Interviewer: The target is RsfS, the bacterial ribosomal silencing factor. The site in question spans loops, strands and a helical stretch, mixing aromatic and charged residues.

Target sequence: MTQIHDPVRLTPQELARLAAETAADAMATDIQVLDLTRFTPFFDLFVVCTADNTRQLRALVTHLSEALDEAGATQLRVEGEPETGWVILDYGSVVIHLFTPDQRSYYRLEEHWASAPRVLVIQ

Starting antibody Fv, numbered sequentially along each chain: VH: QVQLVQSGAEVKKPGSSVKVSCKASGYTFSNYAISWVRQAPGQGLEWIGGIWILIGKINYNAKFQGRVTITVDKSTTTAYMELSSLRSEDTAVYFCARMDFLFSPRGMDVWGQGTTVTVSS VL: DIQMTQSPSSLSASVGDRVTITCKASQSVYEVLAWYQQKPGKAPKFLIYAADKRASGVPDRFSGSGSGTDFTLTISSLQPEDFATYFCQQLSSLPLTFGQGTKLEIK

How should I read the outcomes?

Designer: Every structure and every verdict on binding comes from a computed interface, not a measurement.

Interviewer: What does heavy-chain S104D + light-chain L91F do?

Designer: The starting design has no reliable pose, so its residues have no assignable contacts. Predicted binding is essentially unchanged, and the start remains the incumbent. Light-chain Phe91 rests against target Pro41, while heavy-chain Asp104 finds no steady partner.

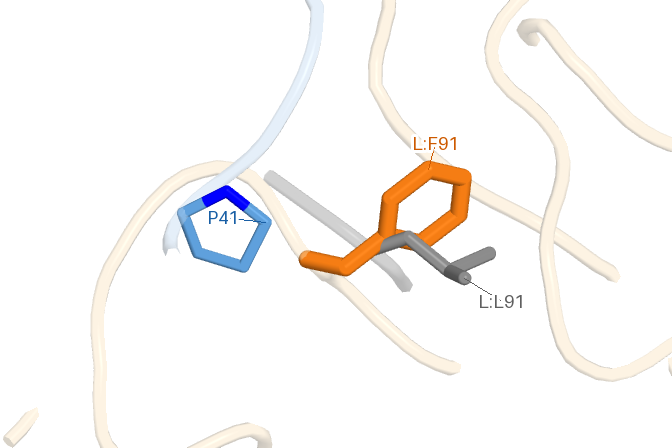
Light-chain L91F beside target Pro41, with the old side chain gray, the new one orange and the target blue. Each close-up shows one of several predicted models, with close polar atoms joined by dashes; only those that persist from model to model count as bonds in the text.

Interviewer: And light-chain E31G + V32I?

Designer: These CDR-L1 residues likewise have no known contacts. The mutant is predicted to bind worse and is dropped. Its placement is uncertain too, so contacts offer no explanation.

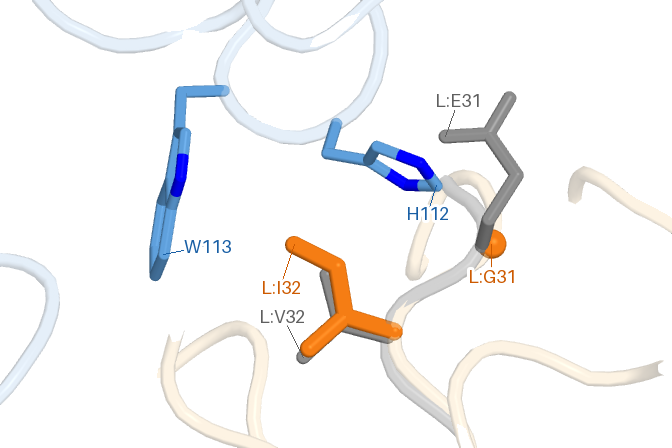
Light-chain E31G + V32I near target His112 and Trp113, with the old binder overlaid on the new pose.

Interviewer: What about heavy-chain F101R?

Designer: It trades a CDR-H3 ring, partners unknown, for a positive charge. That is predicted to weaken binding. No dependable pose emerges, though losing hydrophobic surface may matter.

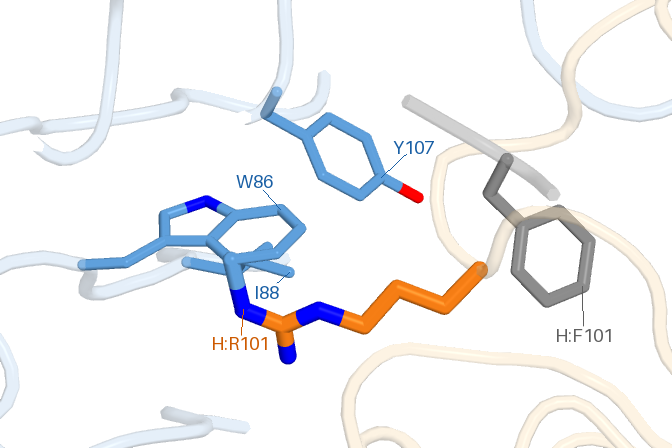
Heavy-chain F101R near target Trp86, Ile88 and Tyr107, with the old binder overlaid on the new pose.

Interviewer: Heavy-chain G56A?

Designer: This adds a methyl group in CDR-H2, where the glycine's surroundings are undefined. It is predicted to be harmless but no help. The pose stays unresolved, and the incumbent stands.

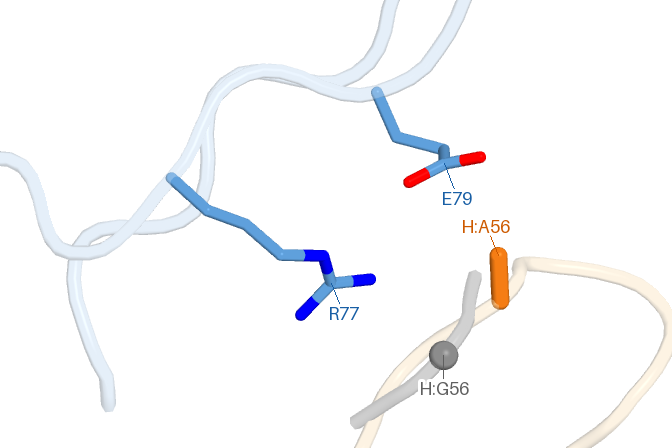
Heavy-chain G56A near target Arg77 and Glu79.

Interviewer: How does heavy-chain I55L + P105N fare?

Designer: Neither Ile55 in CDR-H2 nor Pro105 in CDR-H3 has defined contacts. The mutant is predicted to bind far better and becomes the incumbent. Leu55 nestles against target Phe43, Arg77, Ile88 and Asp90, with a backbone hydrogen bond to Arg77, while Asn105 grazes target Phe39. Leucine's shape may fit better, and removing proline may free the loop, but this pair cannot apportion credit.

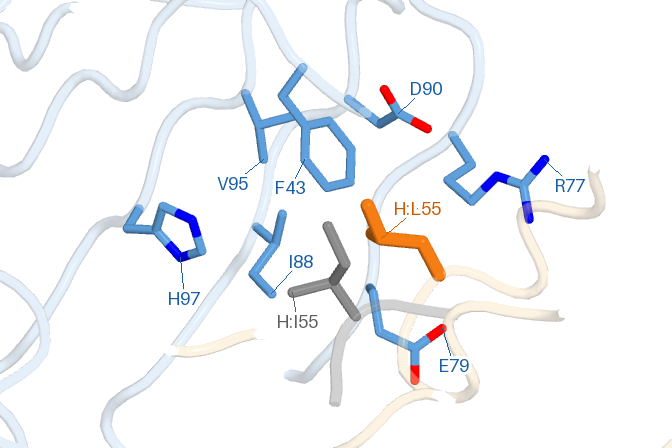
Heavy-chain I55L among target Phe43, Arg77, Ile88 and Asp90.

Interviewer: From there, heavy-chain N105L?

Designer: Asn105 only brushes target Phe39. With leucine, predicted binding is sharply reduced, and the pose becomes unreliable. Perhaps the position needs a small polar side chain.

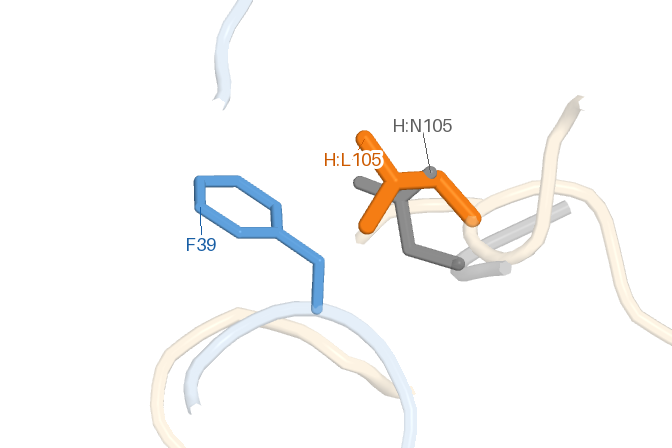
Heavy-chain N105L beside target Phe39.

Interviewer: What happens with heavy-chain K57V?

Designer: Lys57, in CDR-H2, lies against target Phe43 and hydrogen-bonds to the backbone of target Gly92. Valine is predicted to be very harmful. No clear pose remains, plausibly because valine lacks both the reach and the hydrogen-bond donor.

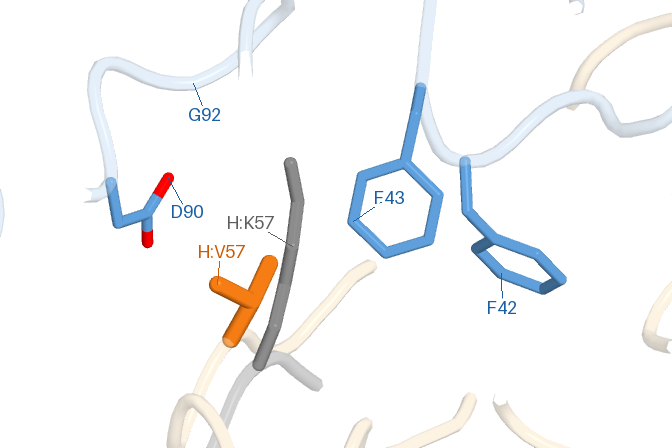
Heavy-chain K57V near target Phe43, Asp90 and Gly92.

Interviewer: And heavy-chain M99K + L102K?

Designer: In CDR-H3, Met99 skims target Phe42, and Leu102 makes a backbone hydrogen bond to target Trp113. The mutant is predicted to bind far worse and cannot be placed reliably. Charges probably suit these aromatic surroundings poorly, though either substitution could be responsible.

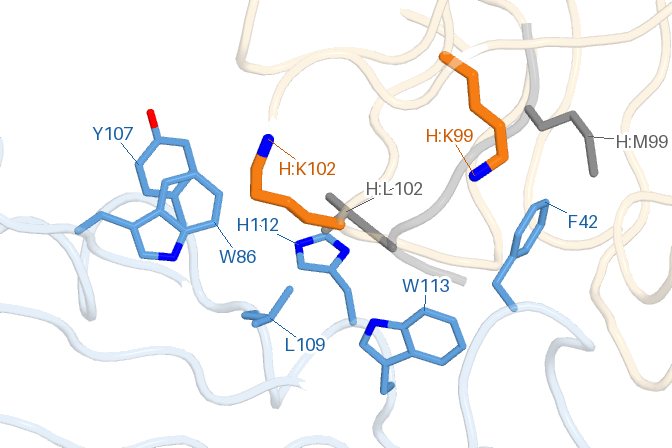
Heavy-chain M99K + L102K near target Phe42, Leu109 and Trp113.

Interviewer: What about heavy-chain L102N alone?

Designer: Again, the leucine's contact is that backbone bond to target Trp113. Predicted binding is reduced, so leucine stays. Asn102 keeps the bond and also meets target Leu109, so the contacts don't explain the loss. The neighborhood may prefer a nonpolar residue.

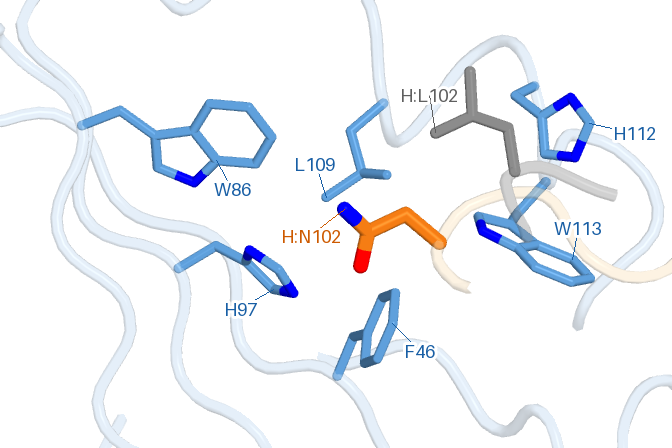
Heavy-chain L102N near target Leu109, His112 and Trp113.

Interviewer: Heavy-chain K57R?

Designer: The lysine touches target Phe43 and bonds to the Gly92 backbone. Arginine is predicted to strengthen binding greatly, giving a new incumbent. On the target, it hydrogen-bonds to the Phe42 and Gly92 backbones, leans on Phe43 and Gly92, and forms a salt bridge with Asp90. Its broad guanidinium group probably serves several partners at once.

Nearby, heavy-chain Trp52 shifts from target Phe43 to Phe42. Heavy-chain Leu54 leaves target Trp86 and Ile88 and gains a backbone bond to target Arg77, whose positive charge now sits close to that of heavy-chain Lys74.

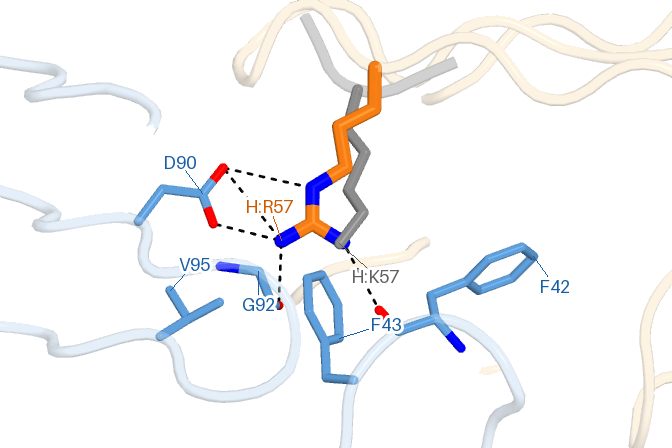
Heavy-chain K57R among target Phe42, Phe43, Asp90 and Gly92.

Interviewer: How about heavy-chain N105P?

Designer: Asn105 now hydrogen-bonds to the backbone of target Phe39 and contacts target Thr40. Restoring proline is predicted to weaken binding severely. Pro105 meets target Trp113 instead, while heavy-chain Leu102 and Phe103 lose target Phe43 and Trp86, respectively. Like leucine, proline has no side-chain donor, and it may also distort the loop.

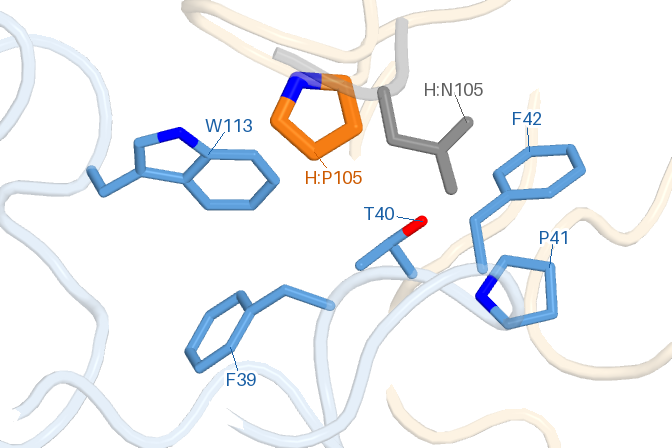
Heavy-chain N105P near target Phe39, Thr40 and Trp113.

Interviewer: And heavy-chain L55V + light-chain S92Q?

Designer: Leu55 sits against target Phe43 and Ile88, while Ser92, in CDR-L3, lightly touches target Thr40 and Pro41. The pair is predicted to be very harmful. Of those partners, Val55 keeps only Ile88, and Gln92 just grazes Pro41. Among other shifts, heavy-chain Leu54 loses its bond to target Arg77, and heavy-chain Phe101 loses target Phe43. Valine may be too short, but its effect isn't isolated.

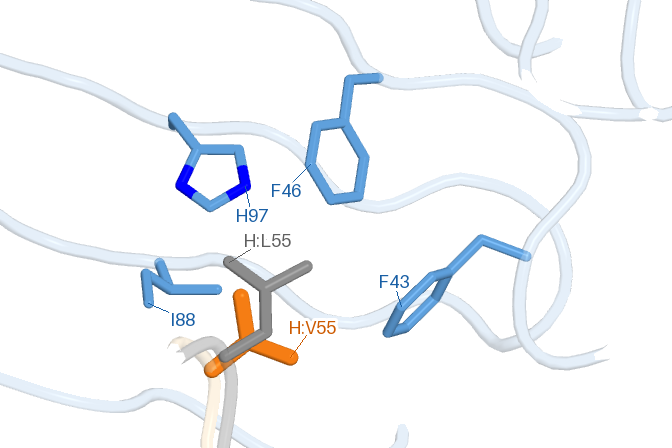
Heavy-chain L55V near target Phe43 and Ile88, with the old binder overlaid on the new pose.

Interviewer: What does light-chain L94W do?

Designer: Leu94, in CDR-L3, covers target Pro41 and Phe42. The mutant is predicted to bind worse. Tryptophan keeps both contacts and adds a hydrogen bond to the Pro41 backbone. However, heavy-chain Leu55 and Arg57 lose target Phe43, and heavy-chain Leu54 loses its bond to target Arg77. The bulk may displace the heavy chain.

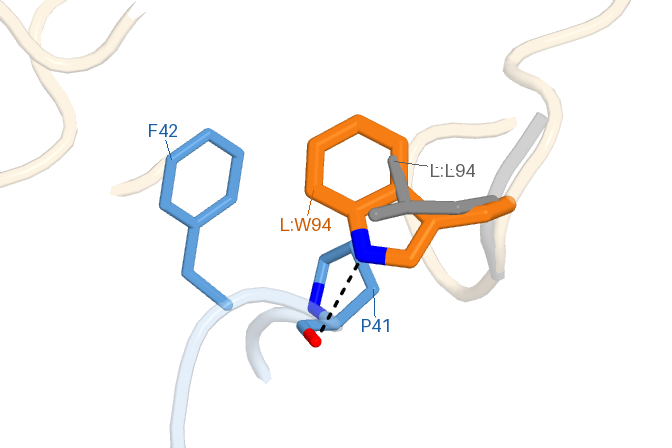
Light-chain L94W beside target Pro41 and Phe42.

Interviewer: And heavy-chain W52L?

Designer: Trp52, in CDR-H2, rests on target Phe42. Predicted binding is improved, and this mutant becomes the incumbent. Leu52 reaches both target Phe42 and Phe43, although heavy-chain Leu102 loses the latter. The smaller side chain probably fits the two rings more easily.

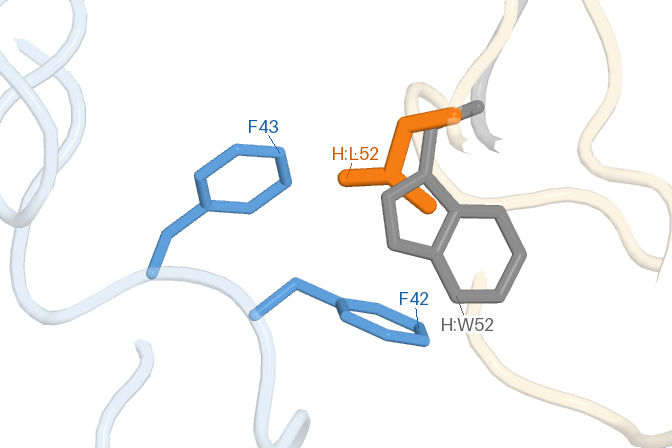
Heavy-chain W52L beside target Phe42 and Phe43.

Interviewer: Which design leads overall?

Designer: The one carrying heavy-chain W52L + I55L + K57R + P105N, with the light chain unchanged. It is predicted to bind far better than the start, with a confidently modelled interface.

Its sequence: VH: QVQLVQSGAEVKKPGSSVKVSCKASGYTFSNYAISWVRQAPGQGLEWIGGILILLGRINYNAKFQGRVTITVDKSTTTAYMELSSLRSEDTAVYFCARMDFLFSNRGMDVWGQGTTVTVSS VL: DIQMTQSPSSLSASVGDRVTITCKASQSVYEVLAWYQQKPGKAPKFLIYAADKRASGVPDRFSGSGSGTDFTLTISSLQPEDFATYFCQQLSSLPLTFGQGTKLEIK

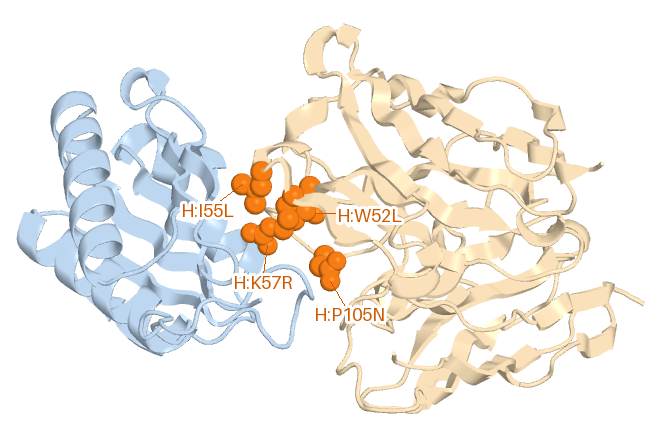
The whole complex, target pale blue and binder pale orange, with heavy-chain W52L + I55L + K57R + P105N as orange spheres.

Interviewer: So what does this target want from a binder?

Designer: The predictions favor hydrophobic cover over target Pro41, Phe42 and Phe43, shared among heavy-chain Leu52, Leu55, Met99 and Phe101 and light-chain Leu94. Heavy-chain Phe103 covers a second patch around target Trp86 and Tyr107.

They also favor polar anchors: heavy-chain Arg57 for target Asp90 and nearby backbone, and heavy-chain Asn105 for the target Phe39 backbone. Heavy-chain Leu54 and Leu102 add backbone bonds.

They argue against tryptophan at heavy-chain 52 or light-chain 94. On the heavy chain, they also disfavor side chains unable to donate hydrogen bonds at 57 and 105, and polar or charged replacements at 101 and 102. A new local contact can accompany weaker predicted binding, so judge the whole interface.